Mutating a minibinder against a STAS-like domain-containing protein

The target was the STAS-like domain-containing protein from Methylovulum psychrotolerans.

Target sequence: MNDTNSEFFYAGGSDLASRVSARDLRGQVEQAVMQGKRAVIELSNVISMSESYADELFAVLVAHYGLEWFANNIQLRHQSPHAPHVLLSIATAIRRRLENQDSHEVKATIDGLIAAKKYANAHPVHPQ

Starting binder sequence: MSLLAELKKVLDDRYDNPLLLVILIDVVLDEGKVGDEEREKAIEKIAKIVKENEEAKEIFEKLVEILEEKSDDPKKKKILKRLKKKVNQ

Predicted starting complex, target first:
Amino acid sequence: MNDTNSEFFYAGGSDLASRVSARDLRGQVEQAVMQGKRAVIELSNVISMSESYADELFAVLVAHYGLEWFANNIQLRHQSPHAPHVLLSIATAIRRRLENQDSHEVKATIDGLIAAKKYANAHPVHPQ
Amino acid sequence: MSLLAELKKVLDDRYDNPLLLVILIDVVLDEGKVGDEEREKAIEKIAKIVKENEEAKEIFEKLVEILEEKSDDPKKKKILKRLKKKVNQ
Repeated sequence: MNDTNSEFFYAGGSDLASRVSARDLRGQVEQAVMQGKRAVIELSNVISMSESYADELFAVLVAHYGLEWFANNIQLRHQSPHAPHVLLSIATAIRRRLENQDSHEVKATIDGLIAAKKYANAHPVHPQ
Repeated sequence: MSLLAELKKVLDDRYDNPLLLVILIDVVLDEGKVGDEEREKAIEKIAKIVKENEEAKEIFEKLVEILEEKSDDPKKKKILKRLKKKVNQ
């Protein structure tokens, strides 16, 4: 991917917490990558990032497009003393989503088998 | 494909993405998610990256401080200690 075909994004503050703002930025990032650009996200000004912001912007991207896609199309700029805190927040959010997907897929298969046995013995009940 | 396997695939070349390194470290510290053989191989990979890349070393050192301050899990602390030792060999 060529650096001359990059689009730069700023997260809009030093303490990032708004899921709405994260979702809006994610949409812009997605659009840039669909146009064949590399998205460069500037985080050097960021001191803190909530779990919900990291999830909505970064973890959703990784869950939807995959880790290889993310590594190829997204670049993070993070030259600050706070970078390890911010990167850890992002890493935690990504792990939570991906591990839930893996667990959900296996559990859904097992639950499907259990549910089939349950339906054979009894019909569905709505306890809530 | 497990998250560790996917990380290894993406990081198989030279290290150039600090987020992937942070994710790999976080996975390695989770005693319930990684088998002992896979953990040791990942520790060796992290140590190699940190020794060969100054930016990675800076991030690693600060990340370790954060994790040591936040962690109450003795198994996580033991794994972190092993990781630090391997990096300093």

All structures and effects on binding described here were computed, and none was measured in a laboratory.

1. After Leu3→Tyr + Glu55→Tyr, the binder was predicted to hold the target more loosely than the starting design did. Tyr3, in the first helix, left target Arg95 for Leu67 and Leu98, while Tyr55, in the fourth, hydrogen-bonded to the backbone of target His78. The binder shifted and its Pro18 lost His78, suggesting that one or both rings fitted only at the expense of the original pose.

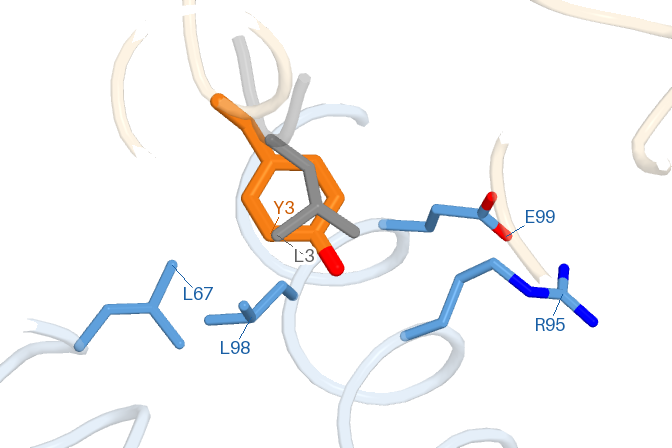
Leu3→Tyr beside target Leu67, Arg95 and Leu98, with the old side chain gray, the new one orange and target residues blue. These views use one predicted model apiece and draw its polar contacts as dashes; the discussion ignores those that don't recur across predictions.

2. With Leu7→Ile + Ile66→Leu, the binder likely bound as before, according to the model. Position 7 still rested on target Leu67, and position 66 on target Pro84 and His85. These sites apparently accepted either branching pattern, and the starting sequence remained the working design.

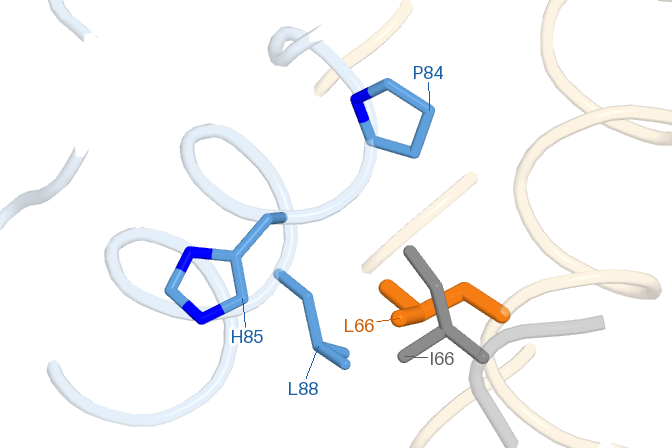
Ile66→Leu with target Pro84, His85 and Leu88.

3. Our calculations indicated that Val10→Ile + Ile23→Leu + Glu40→Lys + Leu63→Val favored complex formation. The longer Ile10 added target Leu67 to its Glu68 contact, and Leu23, in the second helix, kept target Ala91, Ile94 and Arg95. Val63 moved from target Leu88 to Pro84, with the binder's Leu67 taking over Leu88. Lys40 had no lasting contact, but binder Lys33 gained a salt bridge to target Glu99. Better hydrophobic packing may explain the gain, and all four mutations entered the working design.

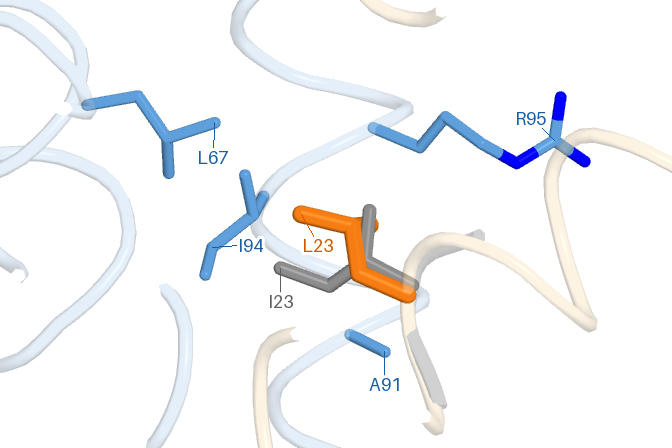
Ile23→Leu with target Leu67, Ala91, Ile94 and Arg95.

4. Per the model, Leu23→Tyr + Val27→Gln + Lys62→Met probably impaired recognition of the target. Tyr23 kept leucine's partners and added target Leu67, and Met62 stayed on target Pro84, but Gln27 only grazed target Arg95. The nonpolar stem of an arginine is a useful packing surface, so losing valine there may have mattered, as may the bulk of Tyr23.

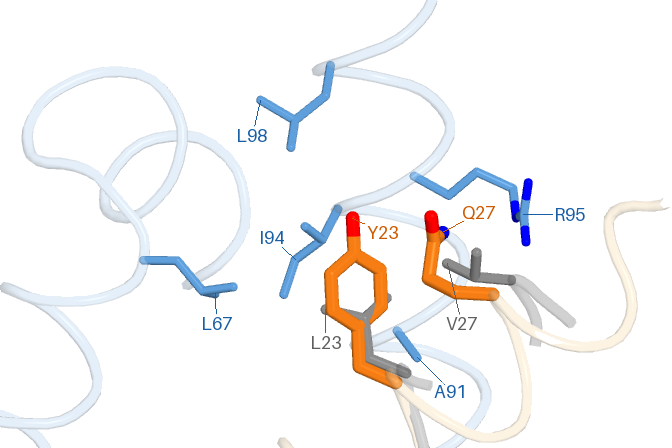
Leu23→Tyr + Val27→Gln with target Leu67, Ala91, Ile94 and Arg95.

5. Ile10→Leu + Val22→Phe + Val27→Phe was predicted to be strongly unfavorable for binding. Leu10 kept the same partners. Phe22 added target Pro84 to Leu87 and Leu88, but binder Val63 lost Pro84, Phe27 hardly reached target Arg95, and the salt bridge from Lys33 to target Glu99 disappeared. The rings were probably too large for sites that had suited valine.

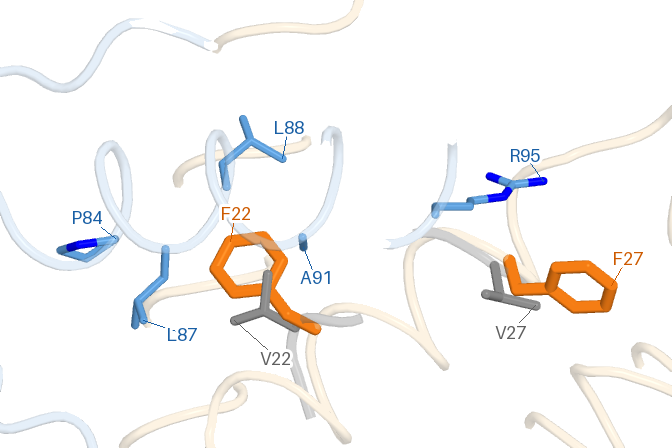
Val22→Phe + Val27→Phe with target Pro84, Leu87, Leu88 and Arg95.

6. After Asp16→Glu + Leu19→Trp + Leu23→Ala + Asp26→Glu, the modelled grip was far looser than the working design's. Leu19 had nestled among target Phe70, Leu76, Leu87, Ile90 and Ala91; tryptophan gave up the last three for Leu67 and Ile94. Ala23 merely brushed target Ala91, and Glu26 abandoned the salt bridge with target Arg95 for Leu88 and Thr92. Glu16, in a loop, had no stable partner. Disturbing the hydrophobic center and the salt bridge together was the likely cost.

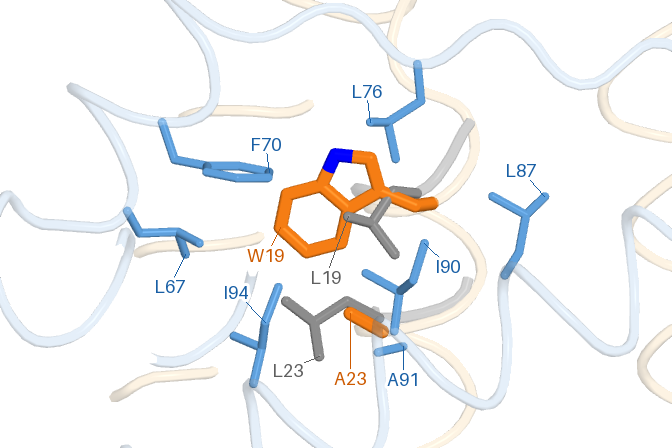
Leu19→Trp + Leu23→Ala with target Phe70, Leu76, Leu87, Ile90, Ala91 and Ile94.

7. With Glu6→Leu + Pro18→Ala + Leu23→Phe + Leu67→Tyr, the binder was expected to bind more loosely. Leu6 lost target Leu67, and Ala18 kept target His78 but not Leu87. Binder Tyr67 stayed on target Leu88. Phe23 added target Leu67, yet binder Val27 came off target Arg95, so the ring's extra contact apparently did not offset the losses around it.

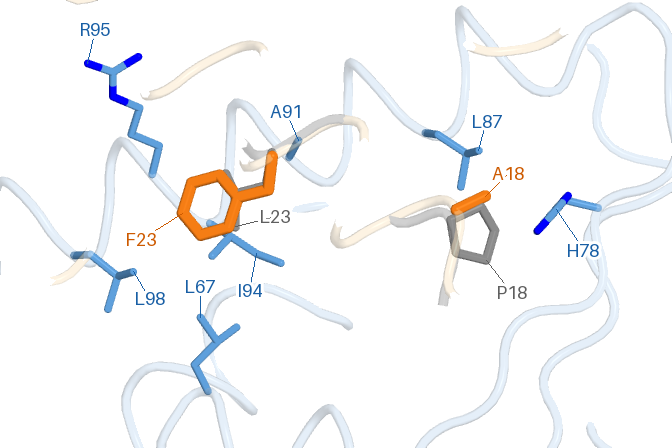
Leu23→Phe + Pro18→Ala with target Leu67, His78, Leu87, Ile94 and Arg95.

8. The calculations indicated that Glu55→Asp + Lys62→Gly + Leu67→Met favored the complex. Glu55 had no steady partner in the working design, whereas the shorter Asp55 hydrogen-bonded to target Gln79. Gly62 largely relinquished target Pro84, and Met67 kept target Leu88. Binder Leu19 also reached target Ile94, and Asp26 regained a backbone hydrogen bond with target Arg95, hinting at closer seating of the second helix. All three mutations were carried forward.

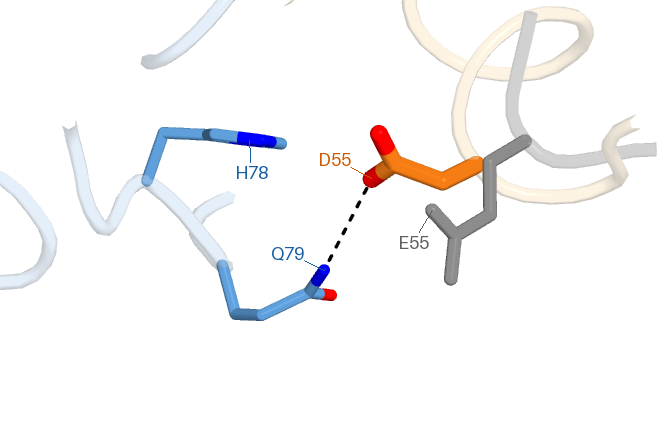
Glu55→Asp with target His78 and Gln79.

9. In the model, Asn17→Tyr + Leu19→Ile + Asp30→Tyr + Asp55→Ser probably left recognition intact. Tyr17 retained the loop's hydrogen bond to the backbone of target Ile74, added one to that of Phe70, and lay against Ala71. Ile19 lost target Phe70 and Ile94, Tyr30 replaced the salt bridge to target Arg95 with packing, and Ser55 lost target Gln79. Gains and losses may have cancelled, and the working design was unchanged.

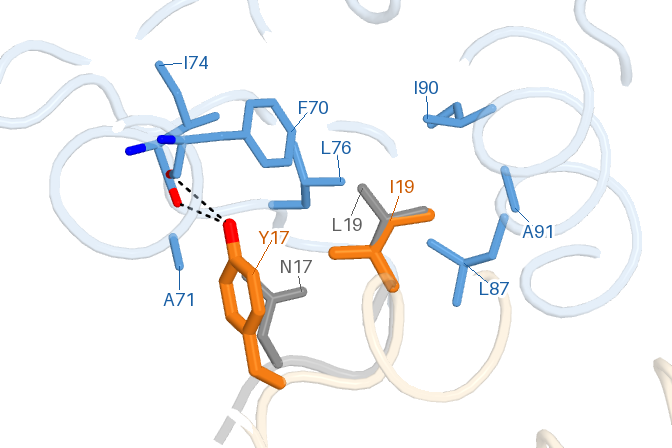
Leu19→Ile + Asn17→Tyr with target Phe70, Ala71, Ile74 and Leu76, the old binder laid onto the new pose.

10. Leu19→Trp + Asp55→Tyr was computed to be unfavorable for binding. Tyr55 made hydrogen bonds to target His78 and packed against both it and Gln79. Trp19, however, again lost target Leu87, Ile90 and Ala91, while binder Pro18 and Met67 came away from target Leu87 and Leu88. The indole probably kept the binder from settling against that target helix.

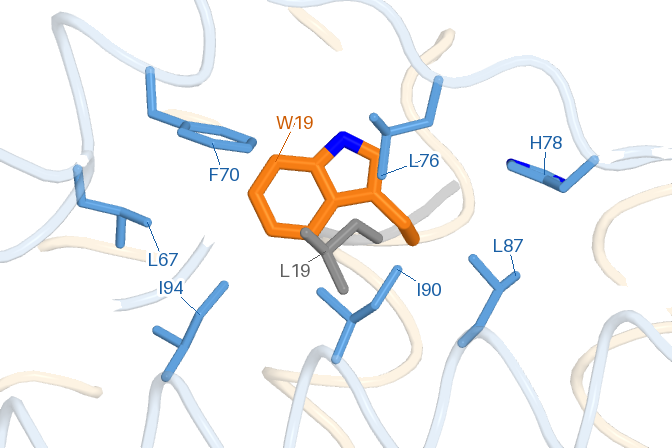
Leu19→Trp with target Phe70, Leu76, Leu87, Ile90 and Ile94.

11. After Asn17→Gly + Leu23→Ala + Asp30→Ala + Val63→Ser, the binder was predicted to hold on about as tightly as the working design, which was retained. Gly17 lost the hydrogen bond to target Ile74, Ala30 touched target Arg95 without a salt bridge, and Ala23 and Ser63 scarcely met target Ala91 and Pro84, respectively. The contacts did not explain this tolerance, but it suggested that Ala23 alone had not caused the drop in variant 6.

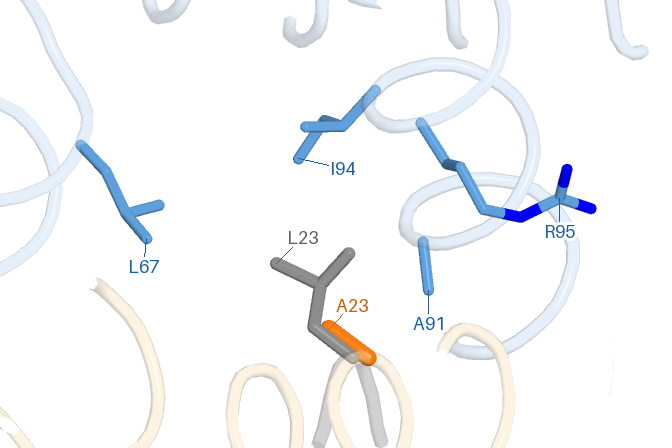
Leu23→Ala with target Leu67, Ala91, Ile94 and Arg95.

12. With Pro18→Val + Leu23→Phe + Asp26→Glu, the predicted binding was much looser. Val18 kept proline's partners, but Phe23 traded target Arg95 for Leu67. Glu26 preserved the salt bridge to Arg95 without the backbone hydrogen bond. Binder residues 19, 20 and 22 each lost a hydrophobic partner, as though the larger side chains had unsettled the second helix.

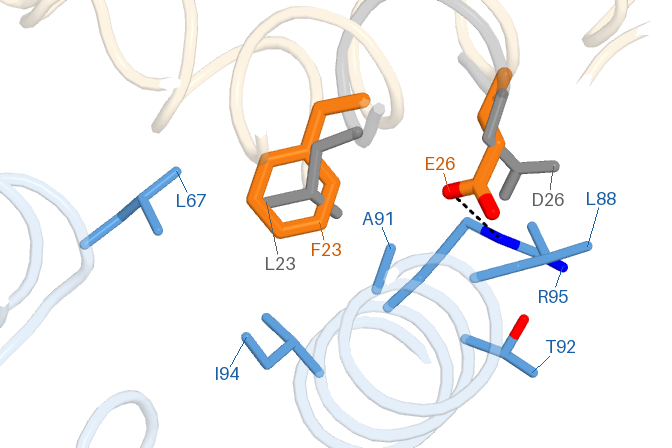
Leu23→Phe + Asp26→Glu with target Leu67, Ala91, Ile94 and Arg95.

13. Our calculations indicated that Leu19→Tyr + Ile66→Tyr strongly disfavored complex formation. Tyr19 kept only target Phe70 and Leu76, and Tyr66 lost target Pro84 while holding His85 and Leu88. Binder Leu23 also lost target Ile94. As with tryptophan, an aromatic residue at 19 seemed unable to fit the hydrophobic pocket, although Tyr66 may have contributed.

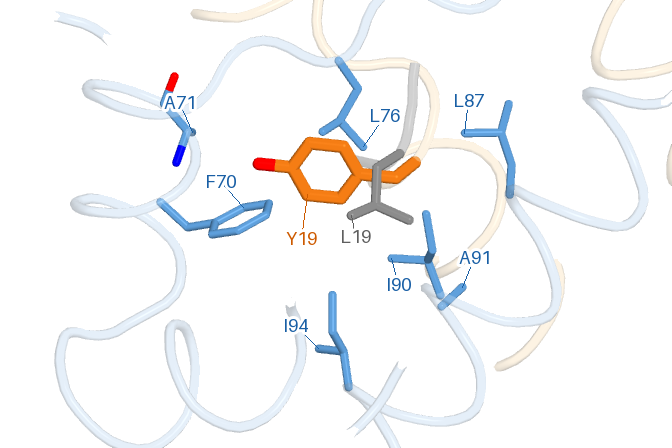
Leu19→Tyr with target Phe70, Leu76, Leu87, Ile90, Ala91 and Ile94.

14. Per the model, Leu3→Ile + Glu6→Ala + Val22→Leu probably weakened recognition. Ile3 moved from target Arg95 to Leu98, Ala6 lost target Leu67, and Leu22 kept target Leu87 but not Leu88. Alanine was presumably too short at 6, while the extra length at 22 brought no extra packing.

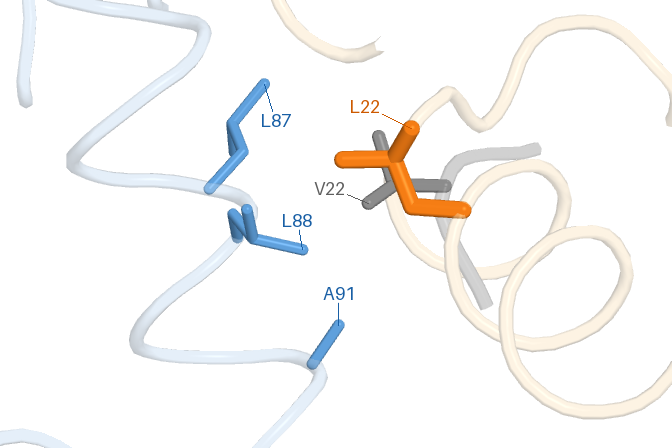
Val22→Leu with target Leu87, Leu88 and Ala91.

15. Asn17→Leu + Leu23→Tyr + Val27→His + Lys33→Ser was predicted to be very unfavorable for binding. Leu17 lost the hydrogen bond to target Ile74, Tyr23 retained only target Arg95, and His27 barely reached that arginine. Position 33 remained marginal to target Glu99. The pose shifted and binder Glu6 and Ile10 lost their contacts, consistent with the rings at 23 and 27 levering the first helix away.

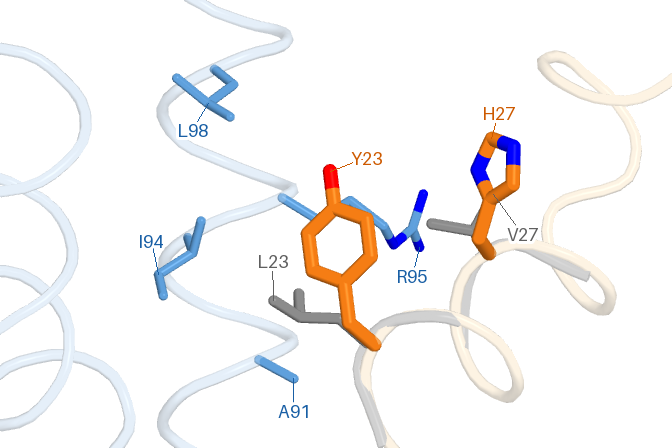
Leu23→Tyr + Val27→His with target Ala91, Ile94 and Arg95, the old binder laid onto the new pose.

16. After Leu19→Ile + Leu20→Met, the binder was expected to hold the target more tightly than the working design did. Ile19 kept target Phe70, Leu76, Leu87 and Ile90 but released Ala91 and Ile94, and binder Val22 picked up Ala91. Leu20 had touched only target Leu67, whereas the longer, flexible Met20 also covered Phe70 and Ala71. That wider coverage plausibly helped, though neither mutation was tested alone. Both joined the working design.

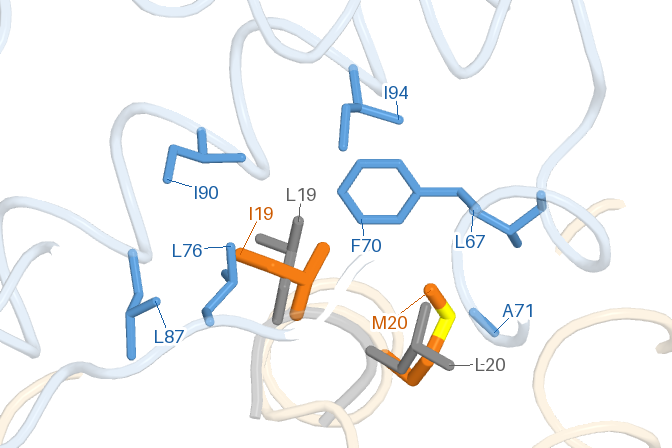
Leu19→Ile + Leu20→Met with target Leu67, Phe70, Ala71, Leu76, Leu87 and Ile90.

17. With Ile10→Gln + Leu23→Tyr, the modelled binder likely bound far more loosely. Gln10 kept target Glu68 but lost Leu67 and Ala71, and Tyr23 exchanged target Ala91 for Leu98. Binder Arg14 also lost its hydrogen bond to target Asn72. A polar amide was probably a poor cover for the nonpolar patch under Ile10, and the ring at 23 may have compounded the loss.

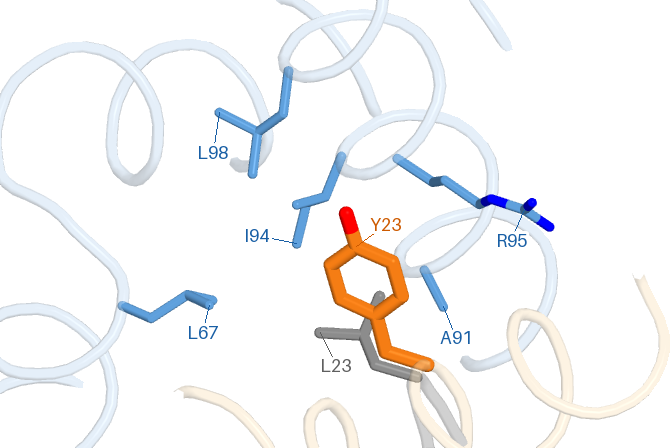
Leu23→Tyr with target Ala91, Ile94, Arg95 and Leu98.

18. The calculations indicated that Leu3→Phe + Lys9→Leu + Asn17→Tyr + Gly62→Trp greatly disfavored the complex. Phe3 gained packing on target Leu67 and Leu98, and Trp62 on target Pro84. Tyr17 kept the hydrogen bond to target Ile74 and leaned on Phe70 and Gln75. However, Leu9 forfeited a salt bridge to target Glu68, and binder Arg14, Pro18 and Ile19 lost target Asn72, Leu87 and Phe70, respectively. Peripheral bulk may have compromised the central fit.

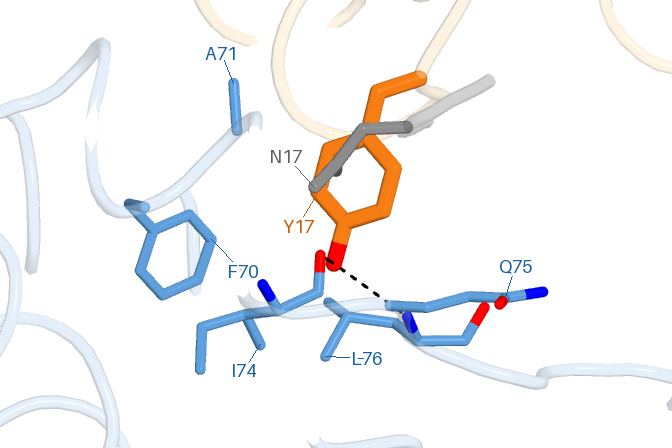
Asn17→Tyr with target Phe70, Ile74 and Gln75.

19. According to the model, Glu6→Gln + Leu23→Arg probably impaired recognition severely. Glu6 had rested on target Leu67, and Leu23 on target Ala91, Ile94 and Arg95, but the variant could not be placed reliably, so its contacts were unknown. A positive charge on that largely nonpolar surface, beside target Arg95, was the likelier cause.

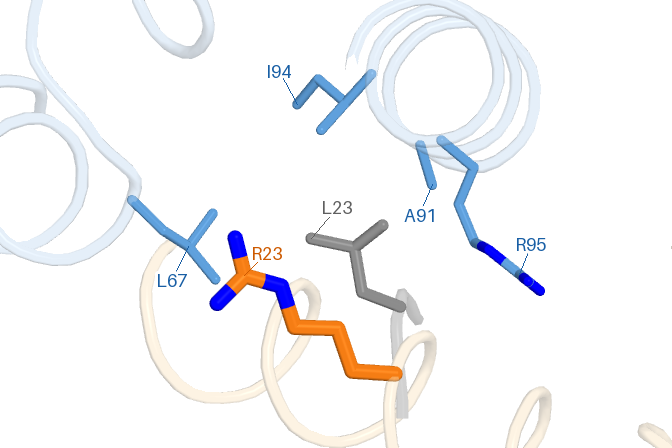
Leu23→Arg with target Leu67, Ala91, Ile94 and Arg95, the variant laid onto the earlier design's pose.

The best design overall was variant 16, which combined its own mutations with those of variants 3 and 8. It was predicted to bind far better than the starting design, with a confidently modelled interface.

Final binder sequence: MSLLAELKKILDDRYDNPIMLVLLIDVVLDEGKVGDEERKKAIEKIAKIVKENEDAKEIFEGVVEIMEEKSDDPKKKKILKRLKKKVNQ

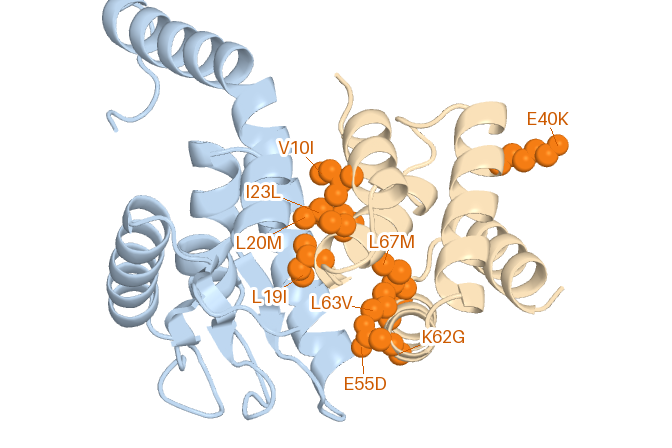
The final complex, with the target pale blue, the binder pale orange and side chains that differ from the start as orange spheres.

The predictions favored a binder that laid aliphatic side chains from its second helix across the target's hydrophobic surface. That meant isoleucine or leucine at 19 among target Phe70, Leu76, Leu87 and Ile90, methionine at 20 over Leu67, Phe70 and Ala71, and valine at 22 against Leu87 and Leu88. Leucine suited 23, on target Ala91, Ile94 and Arg95, though alanine was tolerated once, and valine suited 27, on Arg95. On the flanks, binder Ile10 and Glu6 covered target Leu67, while Val63 and Ile66 met target Pro84.

Around this center, the favored design paired binder Asp26 with target Arg95, Lys9 with Glu68, Arg14 with Asn72 and Asp55 with Gln79. Binder positions 17, 30 and 55 were comparatively forgiving. Because mutations always came in groups, these preferences remained inferences. The predictions argued most consistently against aromatic rings at 19, 23 and 27, and also against larger residues at 22, glutamate at 26, replacing Glu6, glutamine at 10 and a positive charge at 23.